Q: What surface of the target does the binder cover?

A: A sheet of strands on a nuclear transport factor 2 domain protein from an unclassified Rutstroemia, where greasy side chains lie among polar ones. The minibinder lays two helices across it.

Q: The target's sequence is MNEPTEETQADVAAKAADVFVESFYDALNSPSGRSRLTSFYIKPSTLAPAEATITLNGNIIPNPAALQEMFEKKIEKTSYDAQSYDAHVINTNYNIGVEEGKLAGERDGSKMSIVVIVNGAVKYTSKNGDEGDERAFVENFVLVPNMEARNPKAPKGIRKWLIQSQIFRLVV

The starting binder is MTEEEELERLLVRAKIASLRVLLRRARRRGGPDDPEERRREAEAVAAMVEASRELYEQLRRRRRR

Folding the sequences together gives this model.
Amino acid sequence: MNEPTEETQADVAAKAADVFVESFYDALNSPSGRSRLTSFYIKPSTLAPAEATITLNGNIIPNPAALQEMFEKKIEKTSYDAQSYDAHVINTNYNIGVEEGKLAGERDGSKMSIVVIVNGAVKYTSKNGDEGDERAFVENFVLVPNMEARNPKAPKGIRKWLIQSQIFRLVV
Amino acid sequence: MTEEEELERLLVRAKIASLRVLLRRARRRGGPDDPEERRREAEAVAAMVEASRELYEQLRRRRRR
């Protein structure tokens, strides 16, 4: 009885994807955003110690900090264009890292997990300065609730949804 | 089959392929390392890449017109 309606599930997932896709790729497209990339990801805790699962072109990235370092140090200039995305609810009551007294579902859809599937293009700028190769990509995310955002004292603008799992593939 | 019907087919196929990859990763999260499941995930990823490539090529072809 605590499950969100199908309409609420669809509305929440669509809004989550809209906000997430815009902010994530804007962050990748700017140096200042890249320095805060870890803020998009789950943080390990006593109740949920596992890091986010991240794979880039078949390479396992051990944690969000390693991914951020890679973007800051090794990836020169890239411009991501998220051309289409779709969102699906896969769990209406997400409870990993949740205290035993708070396991009940929420009808407002705030405790769901959501798949976001993104297709788009990325352009790389070579060290020679003008190679504008456009490469197609697919990127898939599992988004889970940010439990800190559910705190009444949470800062304004805190992210409501965090990446638990991410797979990026160039498809050229 | 019309171009619009083919595009819709490619979109659905790419989405399903991506969902299959994500579902396999979700099943493996926190579980023991299983070489057979890693191989099956790699196969699912390859299928996702191929479906997405075909979708991208169809979209690029339409832009030329």

What kind of evidence do we have?

A: All structures and changes in binding are computed, not measured. Each round is compared with the parent, the best design so far.

Q: Round one pairs p.Ser18Tyr and p.Arg25Tyr in the first helix. Ser18 touches the target's Ile117 and hydrogen-bonds to Asn140; Arg25 rests on its Thr53 and Ile167 and hydrogen-bonds to Thr55 and nearby backbone. Is binding lost?

A: Predicted binding declines, so the parent stays. No reliable pose emerges. The rings may crowd the sheet, but neither can be blamed alone.

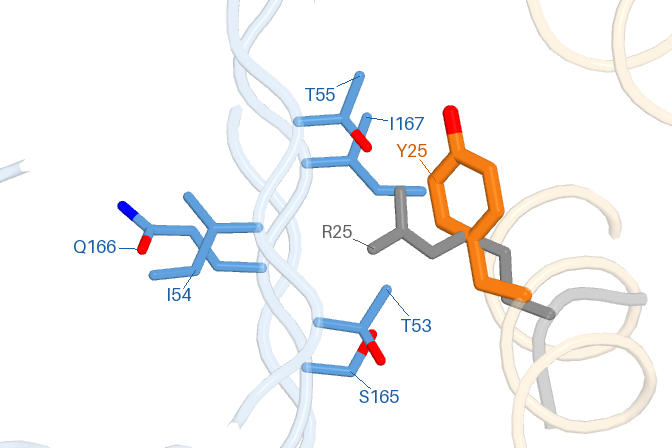
The p.Arg25Tyr edit, overlaid on the parent's pose near target Thr53, Thr55 and Ile167, with the old side chain gray, the new orange and target residues blue. Each close-up shows one of several predicted models, with close polar atoms joined by dashes; the text goes by what most predictions agree on, which may be fewer bonds.

Q: Next, p.Ser18Ala alone changes that serine beside the target's Ile117 and Asn140. Would this variant outcompete the parent?

A: No, it is predicted to lose, and is dropped. Its placement is uncertain, but alanine lacks the hydroxyl that bonds to Asn140, which may explain the decline.

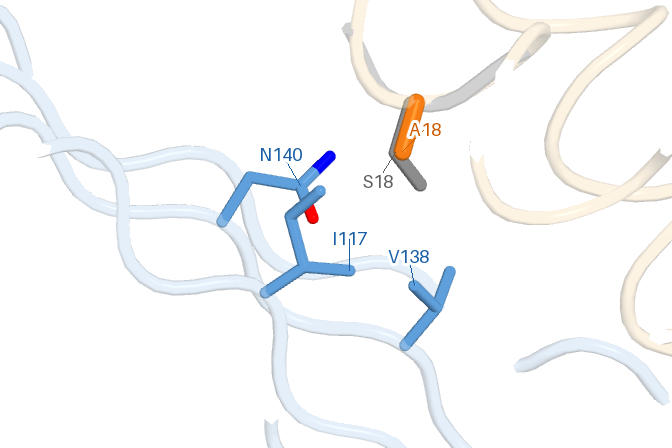
The p.Ser18Ala edit, overlaid on the parent's pose near target Ile117 and Asn140.

Q: Does p.Arg25Ala, at the arginine contacting the target's Thr53, Thr55 and Ile167, weaken or strengthen binding?

A: It strengthens predicted binding and becomes the parent. Ala25 only grazes Ile167, and the binder's Arg29 loses its hydrogen bonds, but its Leu22 now reaches Ile167. A small side chain may let the helix settle better.

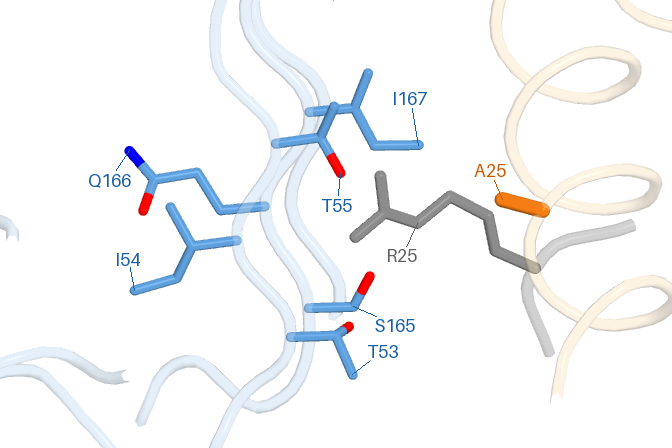
The p.Arg25Ala edit beside target Thr53, Thr55 and Ile167.

Q: In the second helix, Val45 leans on the target's Arg169. Imagine a version differing only by p.Val45Glu. How would its affinity compare?

A: Predicted affinity is comparable, so valine stays. Glu45 forms a salt bridge with Arg169, but the cost of shedding water may cancel the benefit.

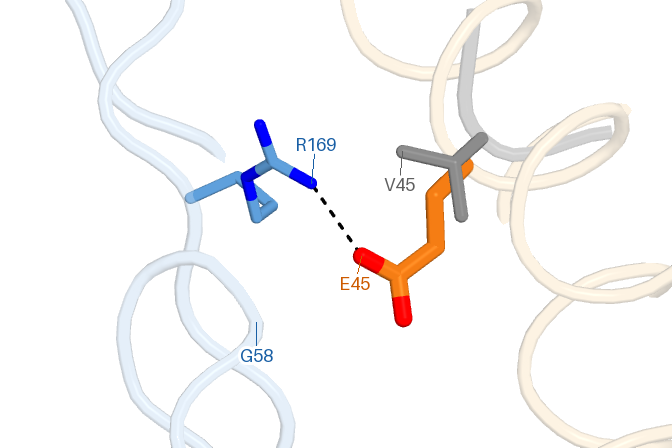
The p.Val45Glu edit beside target Arg169.

Q: Ser18 still meets the target's Ile117 and Asn140. What happens if we go with p.Ser18Ala on the new parent?

A: Predicted binding gets weaker, and serine stays. This time Ala18 is seen touching Ile117 without the Asn140 bond, supporting the idea that the hydroxyl matters.

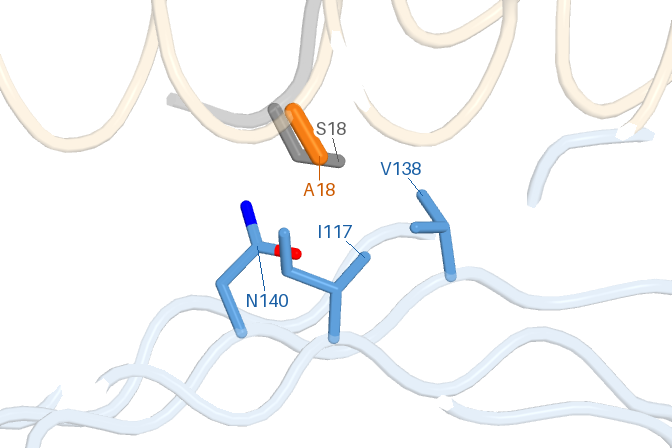
The p.Ser18Ala edit beside target Ile117 and Asn140.

Q: Arg29, in the first helix, now just brushes the target's Thr53. Describe the change in affinity from p.Arg29Ser.

A: Predicted affinity holds steady, and the parent is unchanged. Ser29 makes no lasting contact, suggesting the arginine contributes little.

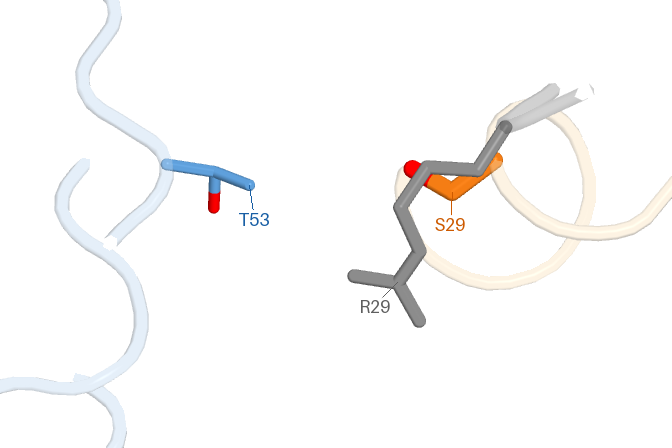
The p.Arg29Ser edit near target Thr53.

Q: Is binding lost with p.Arg29Gln, at the same light contact with the target's Thr53?

A: No, it's preserved in the prediction, and arginine stays. Gln29 also skims Thr53, while the binder's Tyr56 picks up the target's Val172 without evident benefit.

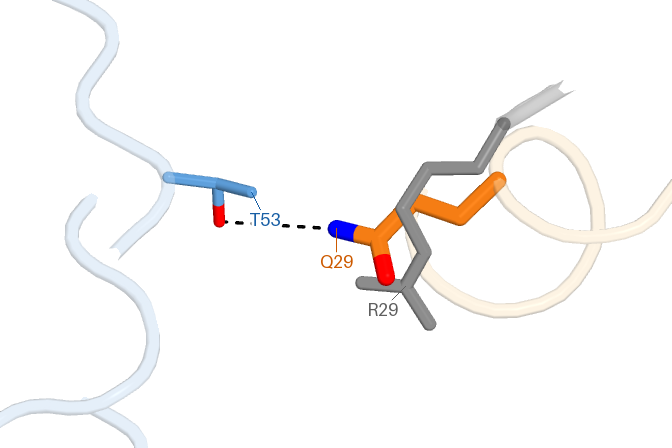
The p.Arg29Gln edit near target Thr53.

Q: Now come p.Leu11Arg and p.Val45Thr together. Leu11, in the first helix, hardly reaches the target's Ser84; Val45 lies against its Arg169. Would this variant outcompete the parent?

A: Yes, it is predicted to, and both edits carry forward. Arg11 hydrogen-bonds to Ser84, and Thr45 keeps the Arg169 contact. The new bond could help, but the round doesn't separate the edits.

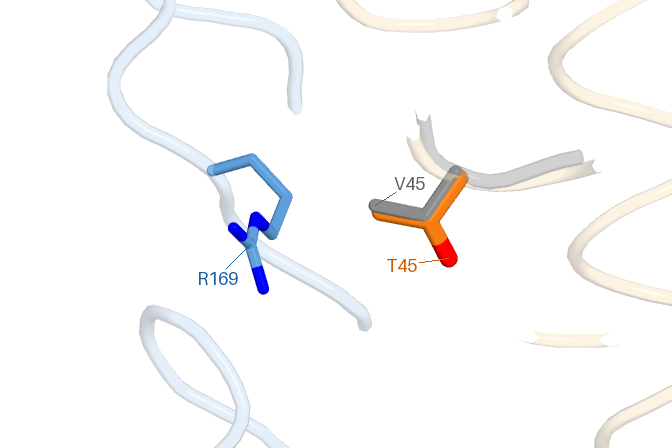
The p.Val45Thr edit beside target Arg169.

Q: Leu19, in the first helix, sits on the target's Val115 and Ile117; Leu55, in the second, on its Asn119. Do p.Leu19Tyr and p.Leu55Trp together weaken or strengthen binding?

A: They greatly weaken predicted binding and are discarded. The model finds no dependable pose. Either ring, or both, may be too large for the space a leucine fills.

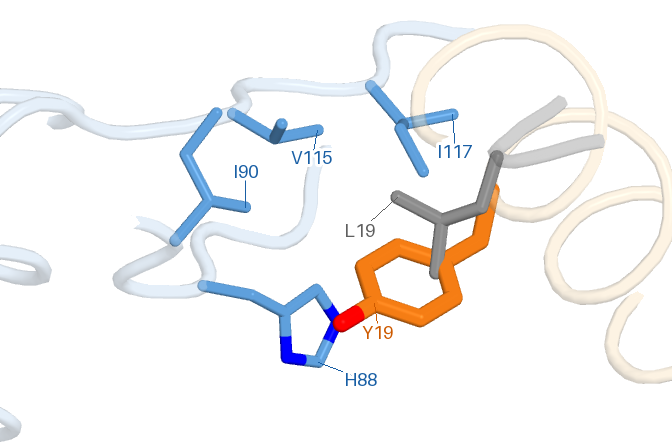
The p.Leu19Tyr edit, overlaid on the parent's pose near target His88, Val115 and Ile117.

Q: Val49, in the second helix, touches the target's Val171. How would a version differing only by p.Val49Leu compare?

A: It has higher predicted affinity and becomes the parent. Leu49 spans Arg169 and Val171, while the binder's Leu19 gains the target's His88 and its Arg53 gains Val171. The longer side chain probably fills the space better.

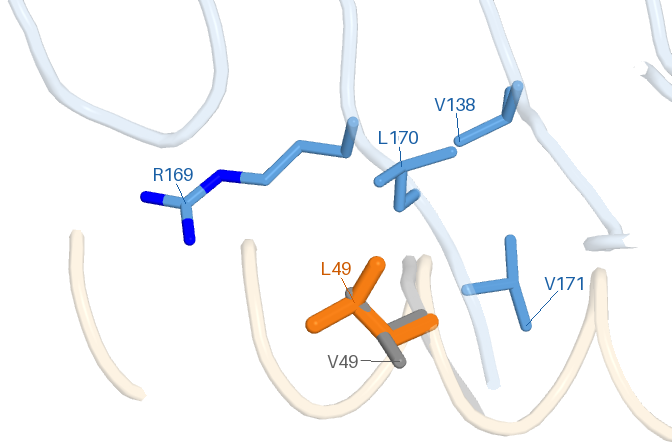
The p.Val49Leu edit beside target Arg169 and Val171.

Q: With Leu49 on the target's Arg169 and Val171, what happens if we go with p.Leu49Ile?

A: Predicted binding weakens, so leucine stays. Ile49 keeps only Val171, and the binder's Arg53 loses its contact there. Like valine, isoleucine branches next to the backbone, so shape seems to matter more than size.

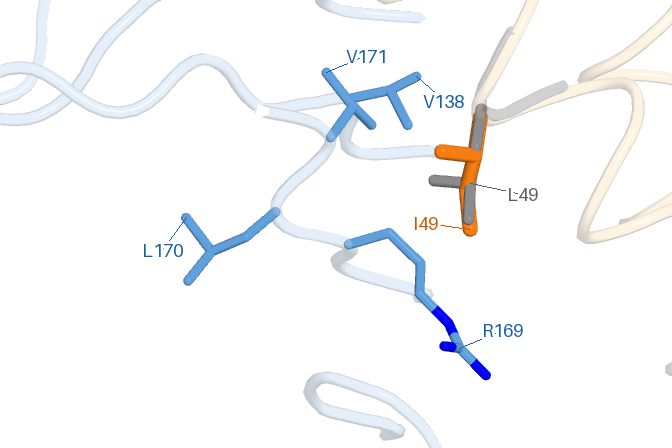
The p.Leu49Ile edit beside target Arg169 and Val171.

Q: Glu41, in the second helix, has no persistent contact with the target. Describe the change in affinity from p.Glu41Tyr.

A: Predicted affinity rises, and the edit is kept. Tyr41 only grazes the target's Ile167, so the contacts don't really explain the gain.

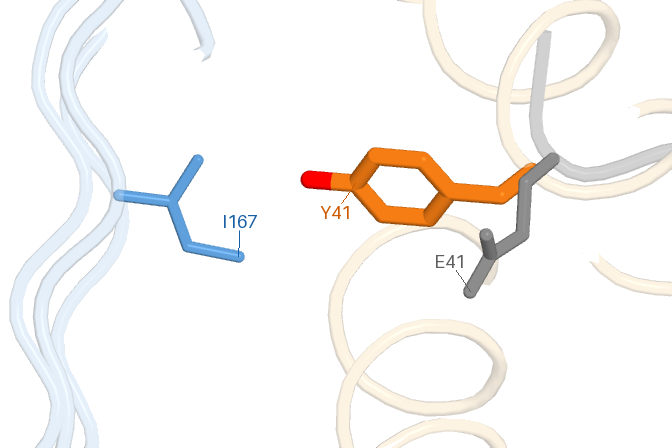
The p.Glu41Tyr edit near target Ile167.

Q: Pro32, in the loop between the helices, has no regular target contact. Is binding lost with p.Pro32Asn?

A: No, predicted binding is preserved, and proline stays. Asn32 also stays clear of the target, which probably explains the indifference.

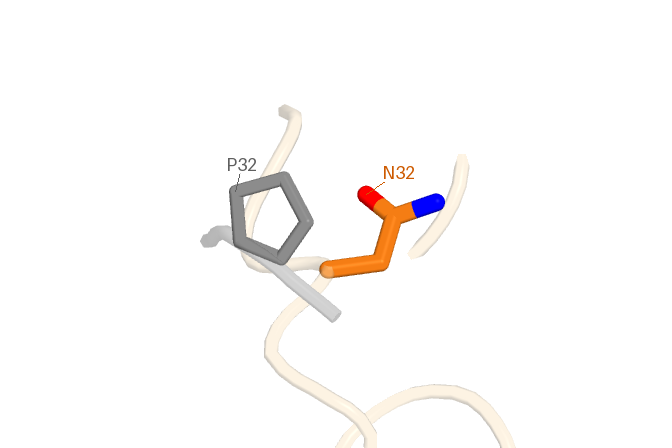
The p.Pro32Asn edit, with no target residue close enough to draw.

Q: Arg11 hydrogen-bonds to the target's Ser84. Would the p.Arg11Trp variant outcompete the parent?

A: No, it is predicted to lose by a wide margin, so arginine stays. No trustworthy pose appears. Since earlier designs dock with leucine here, a rigid, bulky ring is a likelier problem than the missing bond alone.

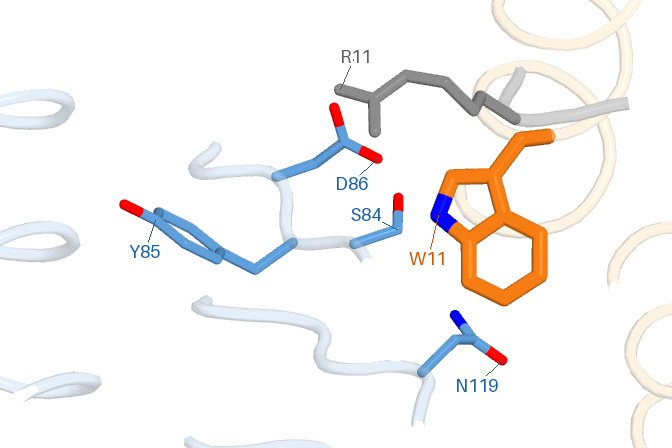
The p.Arg11Trp edit, overlaid on the parent's pose near target Ser84, Asp86 and Asn119.

Q: Leu19 nestles against the target's His88, Val115 and Ile117. Does p.Leu19Ile weaken or strengthen binding?

A: Neither; predicted binding is steady, and leucine stays. Ile19 keeps His88 and Ile117 but loses Val115. This patch seems to accept either shape.

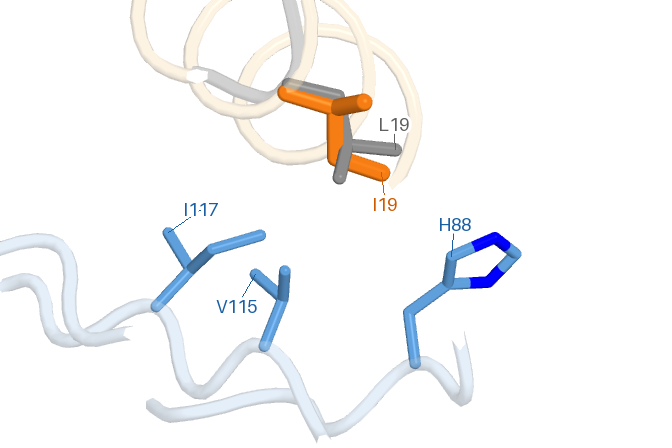
The p.Leu19Ile edit beside target His88, Val115 and Ile117.

Q: In the current parent, Arg29 touches and hydrogen-bonds to the target's Thr53, and Arg60, in the second helix, brushes its Glu134. Imagine p.Arg29Lys with p.Arg60Gln. How would affinity compare?

A: It is roughly unchanged in the prediction, so neither is kept. Lys29 only skims Thr53, Gln60 hydrogen-bonds to the target's Gln83, and the binder's Lys15 gains the target's His88. These changes may offset each other or simply matter little.

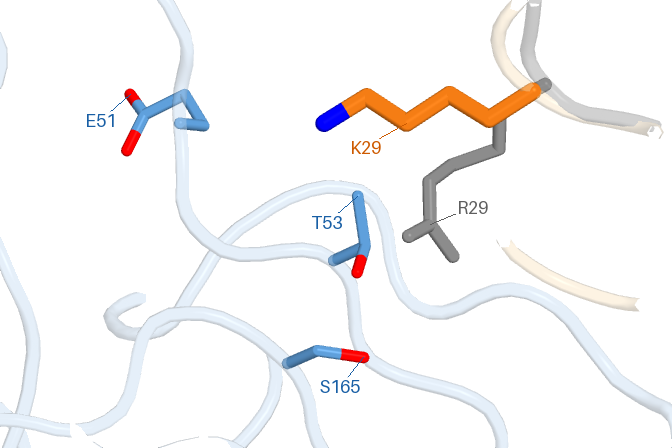
The p.Arg29Lys edit near target Glu51, Thr53 and Ser165.

Q: Which design is best overall?

A: The one carrying p.Leu11Arg, p.Arg25Ala, p.Glu41Tyr, p.Val45Thr and p.Val49Leu, with a confidently modelled interface and far better predicted binding than the start: MTEEEELERLRVRAKIASLRVLLRAARRRGGPDDPEERRRYAEATAAMLEASRELYEQLRRRRRR

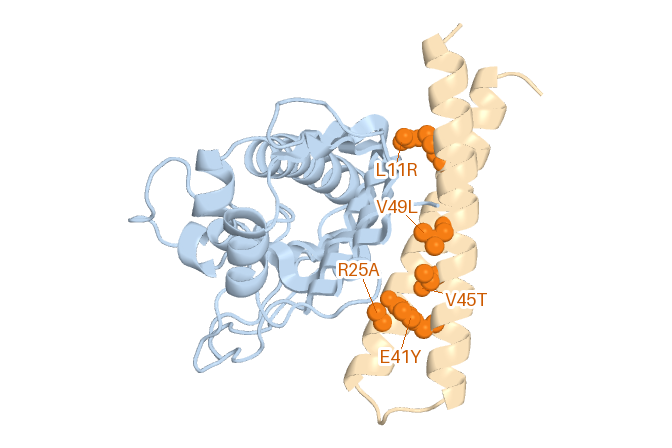
The final complex, with the target pale blue, the binder pale orange and side chains that differ from the start as orange spheres.

Q: What does this target want from a binder?

A: The predictions favor medium-sized greasy side chains on the sheet. The binder's Leu19 and Leu22 cover the target's Val115, Ile117 and Ile167, with isoleucine tolerated at 19. The binder's Met48 and Leu49 cover the target's Val138, Arg169 and Val171, and at 49 leucine beats valine and isoleucine.

They also favor serine at binder position 18, bonding to the target's Asn140, alanine over arginine at 25, and tyrosine over glutamate at 41. Arg11, reaching the target's Ser84, and Thr45 are supported as a pair. The binder's Ser52, Tyr56 and Arg63 add modelled hydrogen bonds to the target's Asn119, Glu134 and Gln83, though no edit tests them. Binder positions 29 and 32 look permissive, and a salt bridge from 45 adds no clear benefit.

The predictions argue against alanine at 18, tryptophan at 11, and the paired aromatic edits at 18 and 25 or at 19 and 55.